Antibody Fv design against a bacterial histidine kinase

Target, a bacterial histidine kinase (residues unprefixed): MKGRLLIVEDEPGIRNLLAQLFRAEGYETDVAVDGEEAIVYLQEAVYDLLLMDVNMPGRTGIEVLRHQDRIGRRVRTILMTALGEKEAMEEAKRLGVVAFFGKPFDIFELKKEVTVQISHDVSG

Starting Fv (heavy chain H:, light chain L:, each numbered sequentially): VH: QVQLVQSGAEVKKPGASVKVSCKASGYPFEDYIMNWMRQAPGQGLEWMGWIFADIGKKKYADKFQGRVTFTLDTSISTAYMELSRLRSDDTAVYYCARRFVVDDEIRYYWGQGTLVTVSS VL: DVVMTQSPLSLPVTLGQPASISCRSSQSALLLQGGSNRHWYLQKPGQSPQLLIYKIKERASGVPDRFSGSGSGTDFTLKISRVEAEDVGVYYCMQTFLMFRTFGQGTKLEIK

Backbone model:
């Protein structure tokens, strides 16, 4: 089994595309529509990789990661963002973010990065 | 040390309501989902739903929708479950439980249980 | 609604003999590529339920290797290779799906 993903994306078209893409690649994939739903999923299951939009209405991607930090957890994360935000990048790395993808993103490069991050990480 | 301490046993008549409390300690109460479950005599466990202070949301199992209400008092780290229009088949031990994950394992801390007896 | 059906509901076993408990979900988890949402709990007399097996086959910390789990699709099974006196209690299967949790009816394991 290739691993278990949580995809957090508020735009339905992008969410459905990514879910279909990674399920077809053989990943066990859950989807969350916002940051609030994401932190419920993260308490219900263990994920090998979190693929998450930063700029969501309500709870942002960074706020999801801060919640995980408060409960003593780290999850490897690829953040998707419309624009790079330098002030948040150092905090994001401390919280477990291993890659950033700007929107719009190349779907083939995203697939490649997911493969690298999920197959490479055994260090906790 | 995580602890969940529930209110004492109650005896109720059919048609009444009961409110069970669950006081939490030893962890950041608002950051974790609180589950409610019950076990009728000679029956299996039944999940009633959950409440989550961090997002201000709750979910009820379909069977209990319309009769159960979950509330919180975060100032005293206490969750409440209220079940209305009680019937004799609501006689059960009611539990609060907090889920946690350690080393890829999903576990629960359980309250001690609260017996609710519904009898005429 | 998801229904979890356990069999048997009562399981008297002789010490040292094997035991097997099955669970069937009314809803397949095939859309999620198997049973990462399927678990077993043990409630010993006078105690709260404790995790025994998670993700169909993974033993929780401190669970002896005489306990094993297997399954696919709608069906999954808990096995005890050699029952000991401390294994007495009620065994529950459980499934999570879309934030709902469904327990089986329970299997009471007793020593004959």
């Amino acid at each position: 089994m290739k691993g278990r993903l949580l995809i957090v994306e508020d735009e339905p078209g992008i969410r459905n595309l990514l879910a279909q893409l990674f399920r077809a690649e053989g990943y066990e994939t859950d989807v969350a529509v916002d940051g609030e739903e994401a932190i419920v999923y993260l308490q219900e299951a263990v994920y090998d990789l979190l693929l998450m939009d930063v700029n969501m209405p309500g709870r942002t991607g960074i706020e999801v990661l801060r919640h995980q930090d408060r409960i003593g957890r780290r999850v490897r994360t690829i953040l998707m963002t419309a624009l790079g935000e330098k002030e948040a990048m150092e905090e994001a790395k401390r919280l477990g973010v291993v890659a950033f993808f700007g929107k719009p993103f190349d779907i083939f490069e995203l697939k490649k990065e997911v493969t690298v991050q999920i197959s490479h990480d055994v260090s906790g | 040390q995580v602890q969940l301490v529930q209110s004492g046993a109650e005896v109720k008549k059919p048609g009444a309501s009961v409110k069970v409390s669950c006081k939490a300690s030893g962890y950041p109460f608002e950051d974790y989902i609180m589950n409610w479950m019950r076990q009728a005599p000679g029956q299996g466990l039944e999940w009633m739903g959950w409440i989550f202070a961090d997002i201000g949301k709750k979910k009820y199992a379909d069977k209990f929708q319309g009769r159960v209400t979950f509330t919180l008092d975060t100032s005293i780290s206490t969750a409440y479950m209220e079940l209305s229009r009680l019937r004799s088949d609501d006689t059960a031990v009611y539990y609060c439980a907090r889920r946690f994950v350690v080393d890829d394992e999903i576990r629960y801390y359980w309250g001690q249980g609260t017996l609710v007896t519904v009898s005429s | 609604d998801v229904v979890m059906t356990q069999s048997p509901l009562s399981l008297p076993v002789t010490l040292g003999q094997p035991a097997s408990i099955s669970c069937r979900s009314s809803q397949s988890a095939l859309l999620l590529q198997g049973g990462s949402n399927r678990h077993w709990y043990l409630q010993k007399p006078g105690q709260s339920p404790q995790l025994l097996i998670y993700k169909i086959k993974e033993r929780a910390s401190g669970v002896p290797d005489r306990f094993s789990g297997s399954g696919s699709g709608t069906d999954f099974t808990l096995k005890i290779s050699r029952v000991e006196a401390e294994d007495v209690g009620v065994y529950y299967c459980m499934q999570t799906f879309l934030m709902f949790r469904t327990f089986g009816q329970g299997t009471k394991l007793e020593i004959k």

Every structure and every judgment of binding here comes from prediction, not measurement.

1. The changes are H:F52->Q and L:L32->K. H:F52 rests against I39 and V40, while L:L32 has no stable target contact. In the prediction, the pair seems to hurt binding, and the starting design stays the reference. No reliable pose emerges. A polar amide probably suits that hydrophobic patch less than an aromatic ring does, though the lysine may also contribute.

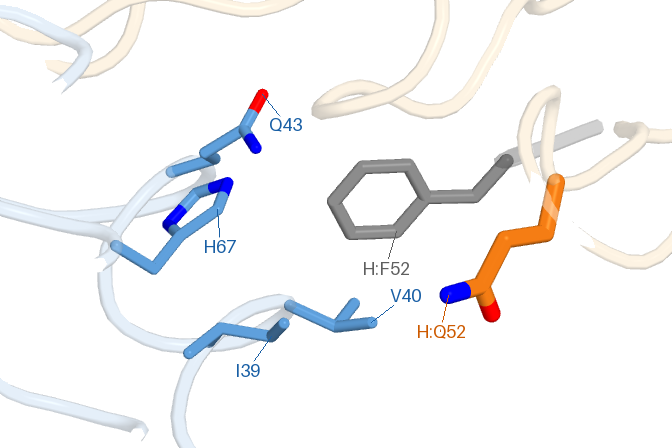
H:F52->Q, overlaid on the reference pose, with the old side chain gray, the new one orange and target residues I39, V40, Q43 and H67 blue. In every panel, a dashed line is a polar contact in that particular model; only those that persist from model to model count as bonds in the text.

2. This step pairs H:D54->S with L:S36->E. H:D54 forms salt bridges with R59 and R70, and L:S36 hydrogen-bonds to R4 and E28. Computed against the reference, the outcome is negative for binding. The variant cannot be placed with confidence. Serine gives up the charge that complements the arginines, and glutamate may be repelled by E28; either could be responsible.

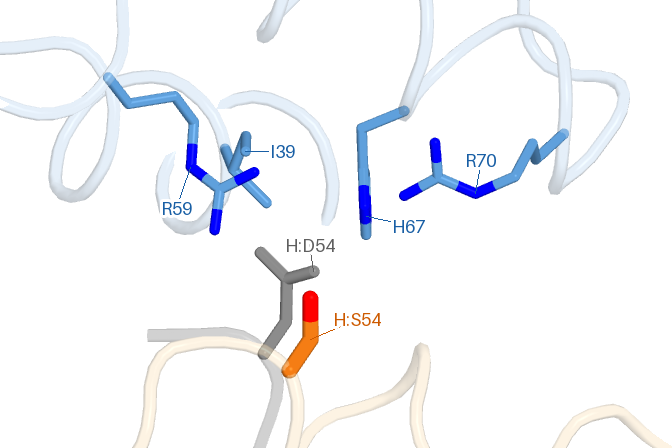
H:D54->S beside target residues I39, R59, H67 and R70.

3. H:D54->S, at the position facing R59 and R70, now comes with H:D104->E, at a position that grazes V46. The variant is expected to fall short of the reference in binding. Again the pose is uncertain. The serine shared with step 2 suggests that the aspartate's charge matters, although that change is not tested alone.

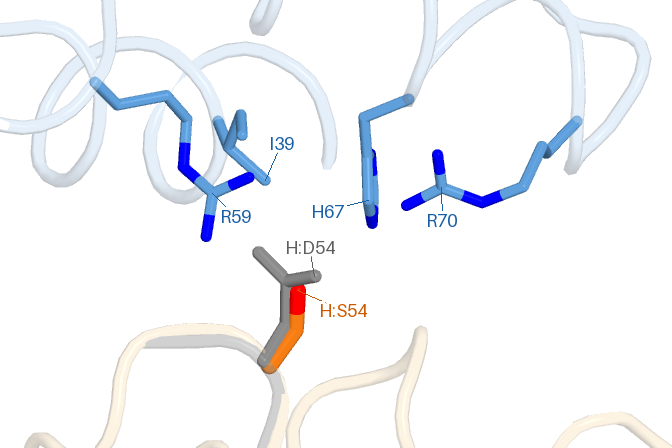
H:D54->S with target residues R59, R70, I39 and H67 around it.

4. H:V101->L and H:I106->Y both lie in CDR-H3. The valine sits against V46 and R73, and the isoleucine only brushes E44 and A45. Together they seem to help predicted binding greatly, and the variant becomes the reference. H:L101 packs against Q43 and R73, and its backbone hydrogen-bonds to R73. H:Y106 covers A45 and V46 and hydrogen-bonds to the V46 backbone. The larger side chains probably fill this surface better, outweighing lost contacts from H:R99 to E44 and L:S36 to R4, but the credit cannot be divided.

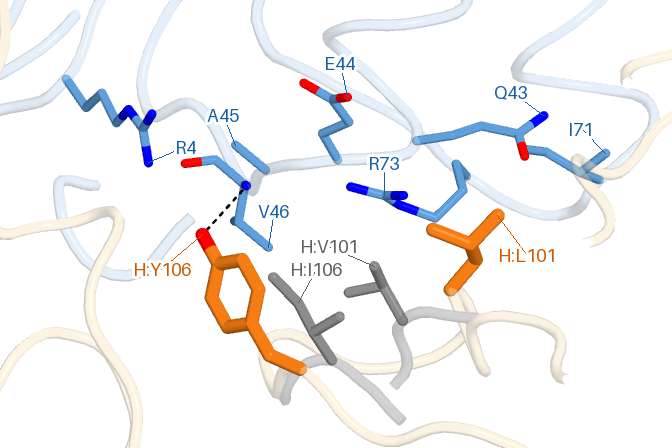
H:V101->L and H:I106->Y among target residues R4, Q43, E44, A45, V46, I71 and R73.

5. Next are H:L101->I and L:Q33->D. The leucine engages Q43 and R73, and the glutamine lightly touches E28. The computed effect on binding is negative. H:I101 keeps Q43 but loses R73, which now lies near the like-charged H:R99, while L:D33 skims M1 and E28. Isoleucine branches closer to the backbone than leucine and may fit less well here.

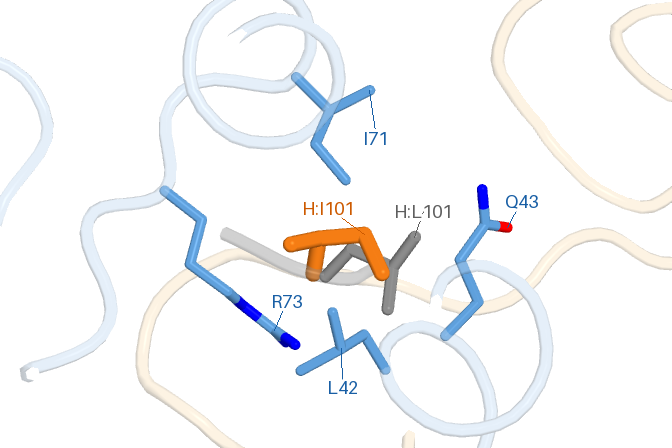
H:L101->I beside target residues L42, Q43, I71 and R73.

6. H:D31->E accompanies H:L101->I. H:D31 forms a salt bridge with R70, lies against H67 and I71, and makes backbone hydrogen bonds to Q43 and H67; H:L101 meets Q43 and R73. Binding is expected to fall far short of the reference. H:E31 keeps most of these contacts, trading packing against H67 for a hydrogen bond. H:I101 shifts from Q43 to A45 and V46 and loses its hydrogen bond to R73. Altered fit is plausible, but the contacts do not fully explain so large a drop.

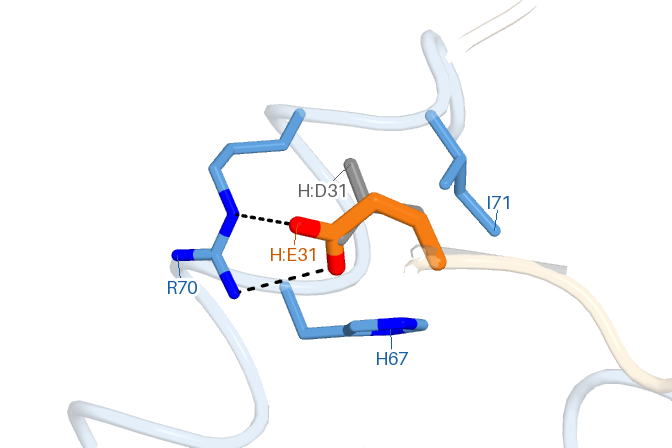
H:D31->E beside target residues H67, R70 and I71.

7. The changes are H:I33->V and L:G35->V. H:I33 contacts V40 and Q43, and the L:G35 backbone hydrogen-bonds to E28. As modelled, they seem to help binding, and both are carried into the new reference. H:V33 releases V40 but keeps its packing and backbone hydrogen bond with Q43, while L:V35 retains the E28 bond. Elsewhere, H:D104 gains a salt bridge with R73 and L:N37 a hydrogen bond to R4, as H:R99 loses its bond to the E44 backbone. The benefit may come indirectly, from the loops settling differently.

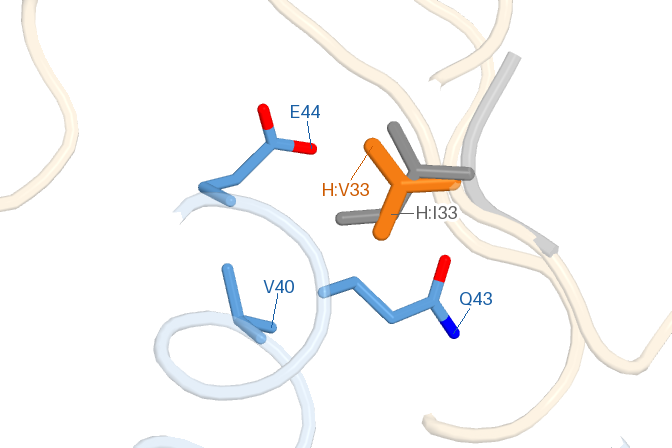
H:I33->V beside target residues V40, Q43 and E44.

8. H:F52->L replaces the ring on I39 and V40, and L:T96->Y alters a CDR-L3 position with no lasting contact. Computed binding is weaker than the reference's. H:L52 scarcely reaches the patch, and backbone hydrogen bonds to R59 and E28 disappear, although L:Y96 gains packing against Y41 and E44. Taken with step 1, this suggests that the patch needs phenylalanine's size as well as its hydrophobicity.

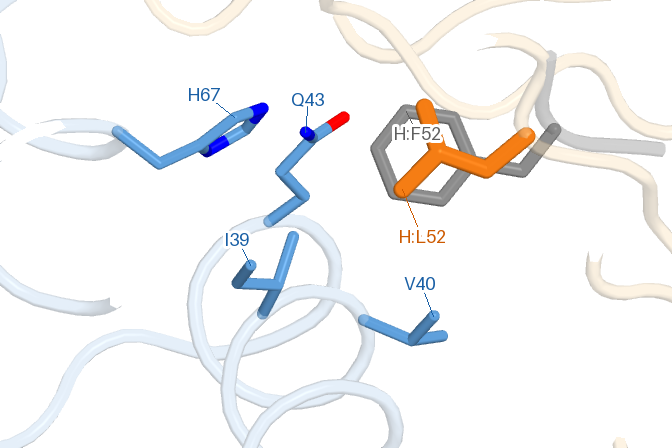
H:F52->L beside target residues I39, V40, Q43 and H67.

9. This step combines H:K57->R with H:L101->I. The lysine just reaches E36, and the leucine lies on Q43 and R73. The variant is expected to bind less well than the reference. H:R57 forms salt bridges with D34 and E36. H:I101 touches Q43, I71 and R73 without the backbone hydrogen bond, and H:R99 again approaches R73. The added salt bridges may fail to offset a poorer CDR-H3 fit.

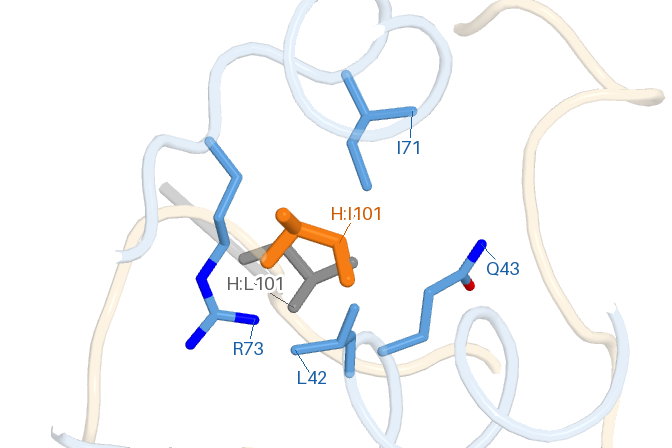
H:L101->I with target residues L42, Q43, I71 and R73 around it.

10. The changes are H:R99->P and L:M99->L. The arginine hydrogen-bonds to the Q43 backbone, and the methionine lies across E37, V40 and Y41. They seem to hurt predicted binding. L:L99 keeps the same partners, whereas H:P99 rests on E44 without the hydrogen bond, and H:D54 loses its R70 salt bridge. Proline, which cannot donate a hydrogen bond and constrains the loop, is the likelier cause.

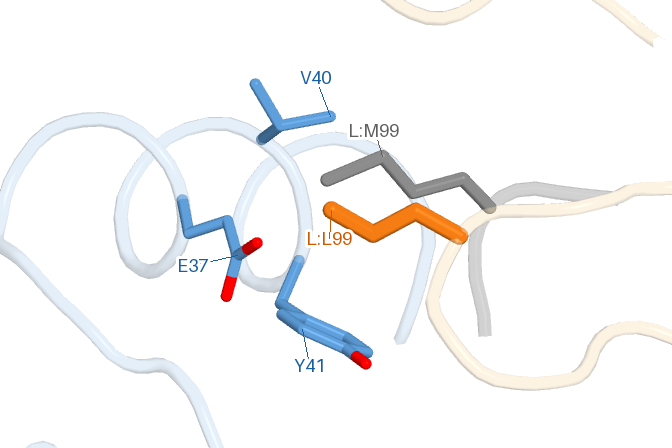
L:M99->L beside target residues E37, V40 and Y41.

11. L:Q33->D comes with L:L98->K. The glutamine brushes E28 and T29, and the leucine leans on Y41. The computed outcome is about flat for binding, so the reference stands. L:D33 has no stable contact, and L:K98 only grazes Y41. Both positions appear tolerant of these residues, unless opposing effects cancel.

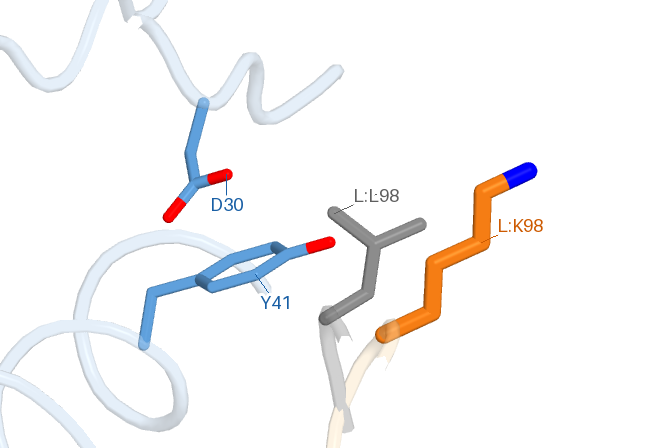
L:L98->K beside target residues D30 and Y41.

12. H:L101->I and L:Q33->D are now made on the step 7 reference, where the leucine engages Q43 and R73 and the glutamine skims E28 and T29. Expected binding falls far below the reference. H:I101 touches Q43, I71 and R73 but lacks the backbone hydrogen bond, and L:D33 sits near the like-charged E28. Since step 11 tolerates the aspartate, isoleucine is the stronger suspect, with repulsion perhaps adding to the cost.

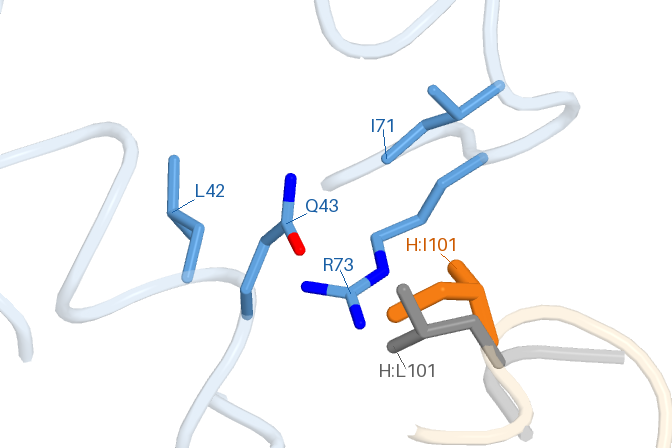
H:L101->I among target residues L42, Q43, I71 and R73.

13. Next are H:Y32->V and L:S36->D. The tyrosine rests on I71, while the serine touches R4 and hydrogen-bonds to E28. In the prediction, they seem to hurt binding severely. No dependable pose is found. As in step 2, an acid replacing a hydrogen-bond donor beside E28 may be repelled; valine may also be too short to reach I71.

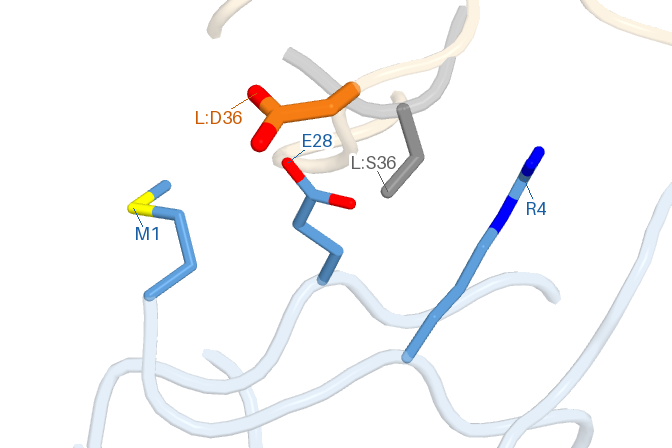
L:S36->D, overlaid on the reference pose, beside target residues M1, R4 and E28.

14. H:L101->V, at the Q43 and R73 contact, is paired with L:Q33->D, at the edge of E28 and T29. The computed outcome is strongly negative for binding. H:V101 keeps Q43 and the backbone hydrogen bond to R73, but no longer packs against R73, which also loses its H:D104 salt bridge and lies near H:R99. L:D33 makes no stable contact. The hydrogen bond alone thus cannot explain the trend at H:101; leucine's shape, compared with beta-branched valine and isoleucine, is a more consistent explanation.

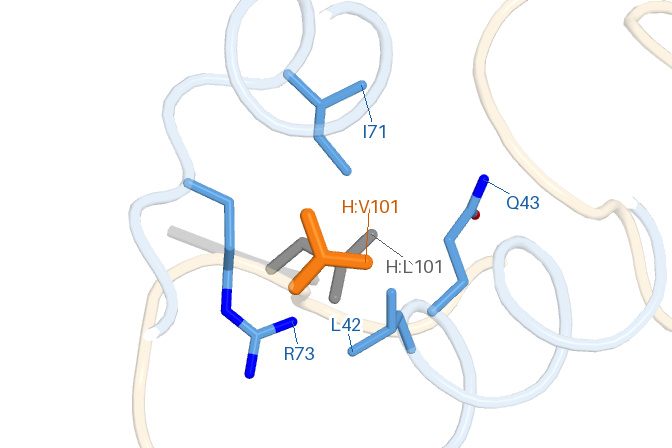
H:L101->V beside target residues L42, Q43, I71 and R73.

15. The changes are H:N35->H and H:I55->N. H:N35 hardly reaches E44, and H:I55 lies against E36. The variant is expected to bind far less well than the reference. H:H35 hydrogen-bonds to E44 and H:N55 to E36, yet H:D54 loses its R70 salt bridge and R59 hydrogen bond and sits near the like-charged E36. The new polar contacts may come at the price of displacing CDR-H2.

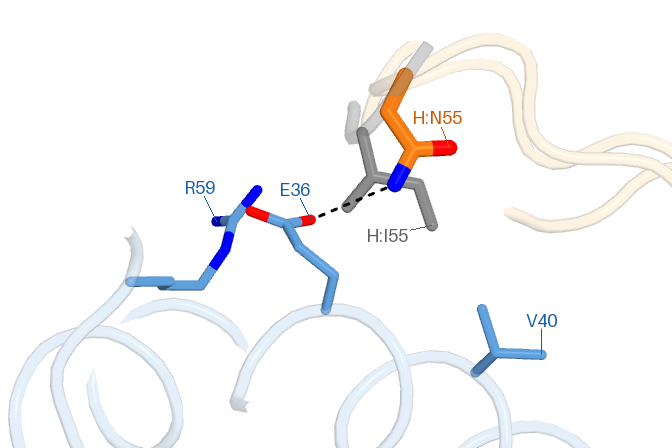
H:I55->N beside target residues E36, V40 and R59.

16. This step makes H:D31->G and H:D104->G. The H:D31 side chain pairs with R70 and touches I71; that of H:D104 pairs with R73 and touches V46. Modelled binding seems to suffer greatly. The pose is unresolved, but removing both acids probably leaves the arginines less well complemented, and glycine may loosen the loops.

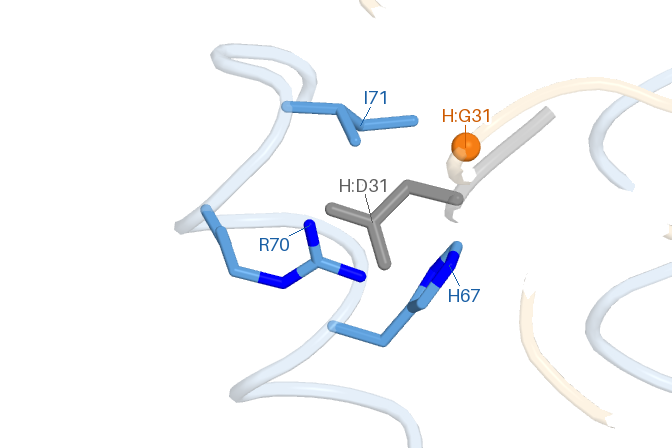
H:D31->G beside target residues H67, R70 and I71.

17. H:D104->Q accompanies L:L98->F. The aspartate contacts V46 and R73, and the leucine Y41. Computed against the reference, binding is much weaker. H:Q104 keeps V46 but loses the R73 salt bridge, and L:F98 only brushes Y41. Step 11 tolerates a similar loss at Y41, which points toward the missing charge, though the bulkier ring may contribute.

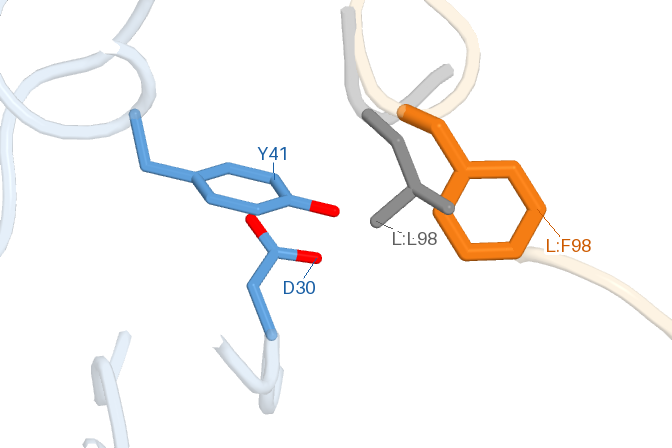
L:L98->F beside target residues D30 and Y41.

The best design is the step 7 variant, carrying H:I33->V, H:V101->L, H:I106->Y and L:G35->V. It has a confidently modelled interface and is predicted to bind far better than the start.

Final Fv: VH: QVQLVQSGAEVKKPGASVKVSCKASGYPFEDYVMNWMRQAPGQGLEWMGWIFADIGKKKYADKFQGRVTFTLDTSISTAYMELSRLRSDDTAVYYCARRFLVDDEYRYYWGQGTLVTVSS VL: DVVMTQSPLSLPVTLGQPASISCRSSQSALLLQGVSNRHWYLQKPGQSPQLLIYKIKERASGVPDRFSGSGSGTDFTLKISRVEAEDVGVYYCMQTFLMFRTFGQGTKLEIK

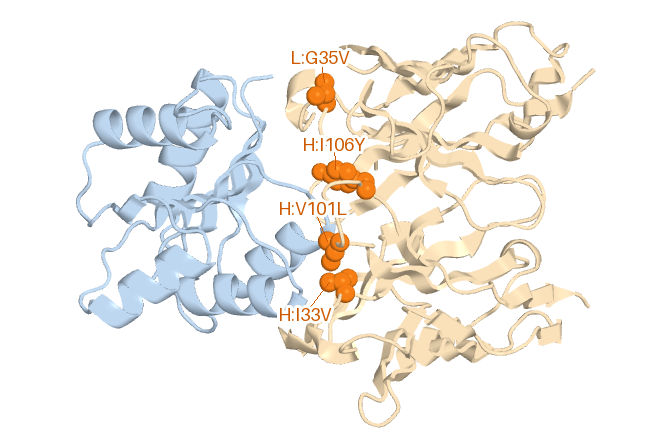
The final complex, with the target pale blue, the binder pale orange and side chains that differ from the start as orange spheres.

The predictions favor acids facing the target's arginines: H:D31 at R70, H:D54 at R59 and R70, and H:D104 at R73. Along the E36 to E44 helix and the loop after it, they favor well-fitted hydrophobic and aromatic side chains: H:I55 on E36, H:F52 on I39 and V40, H:V33 on Q43, H:L101 between Q43 and R73, and H:Y106 over A45 and V46. They also favor keeping H:Y32 on I71, H:R99 at the Q43 backbone, and a small, neutral hydrogen-bond donor at L:36 beside E28. H:W50 on V40 and L:R101 at E44 belong to the interface but are untested.

Because changes come in pairs, each single-position preference is an inference. On that basis, the predictions argue against beta-branching at H:101, smaller or polar residues at H:52, proline at H:99, acids at L:36 and neutralizing the aspartates that face arginines. They favor preserving this network over adding polar contacts that disturb it.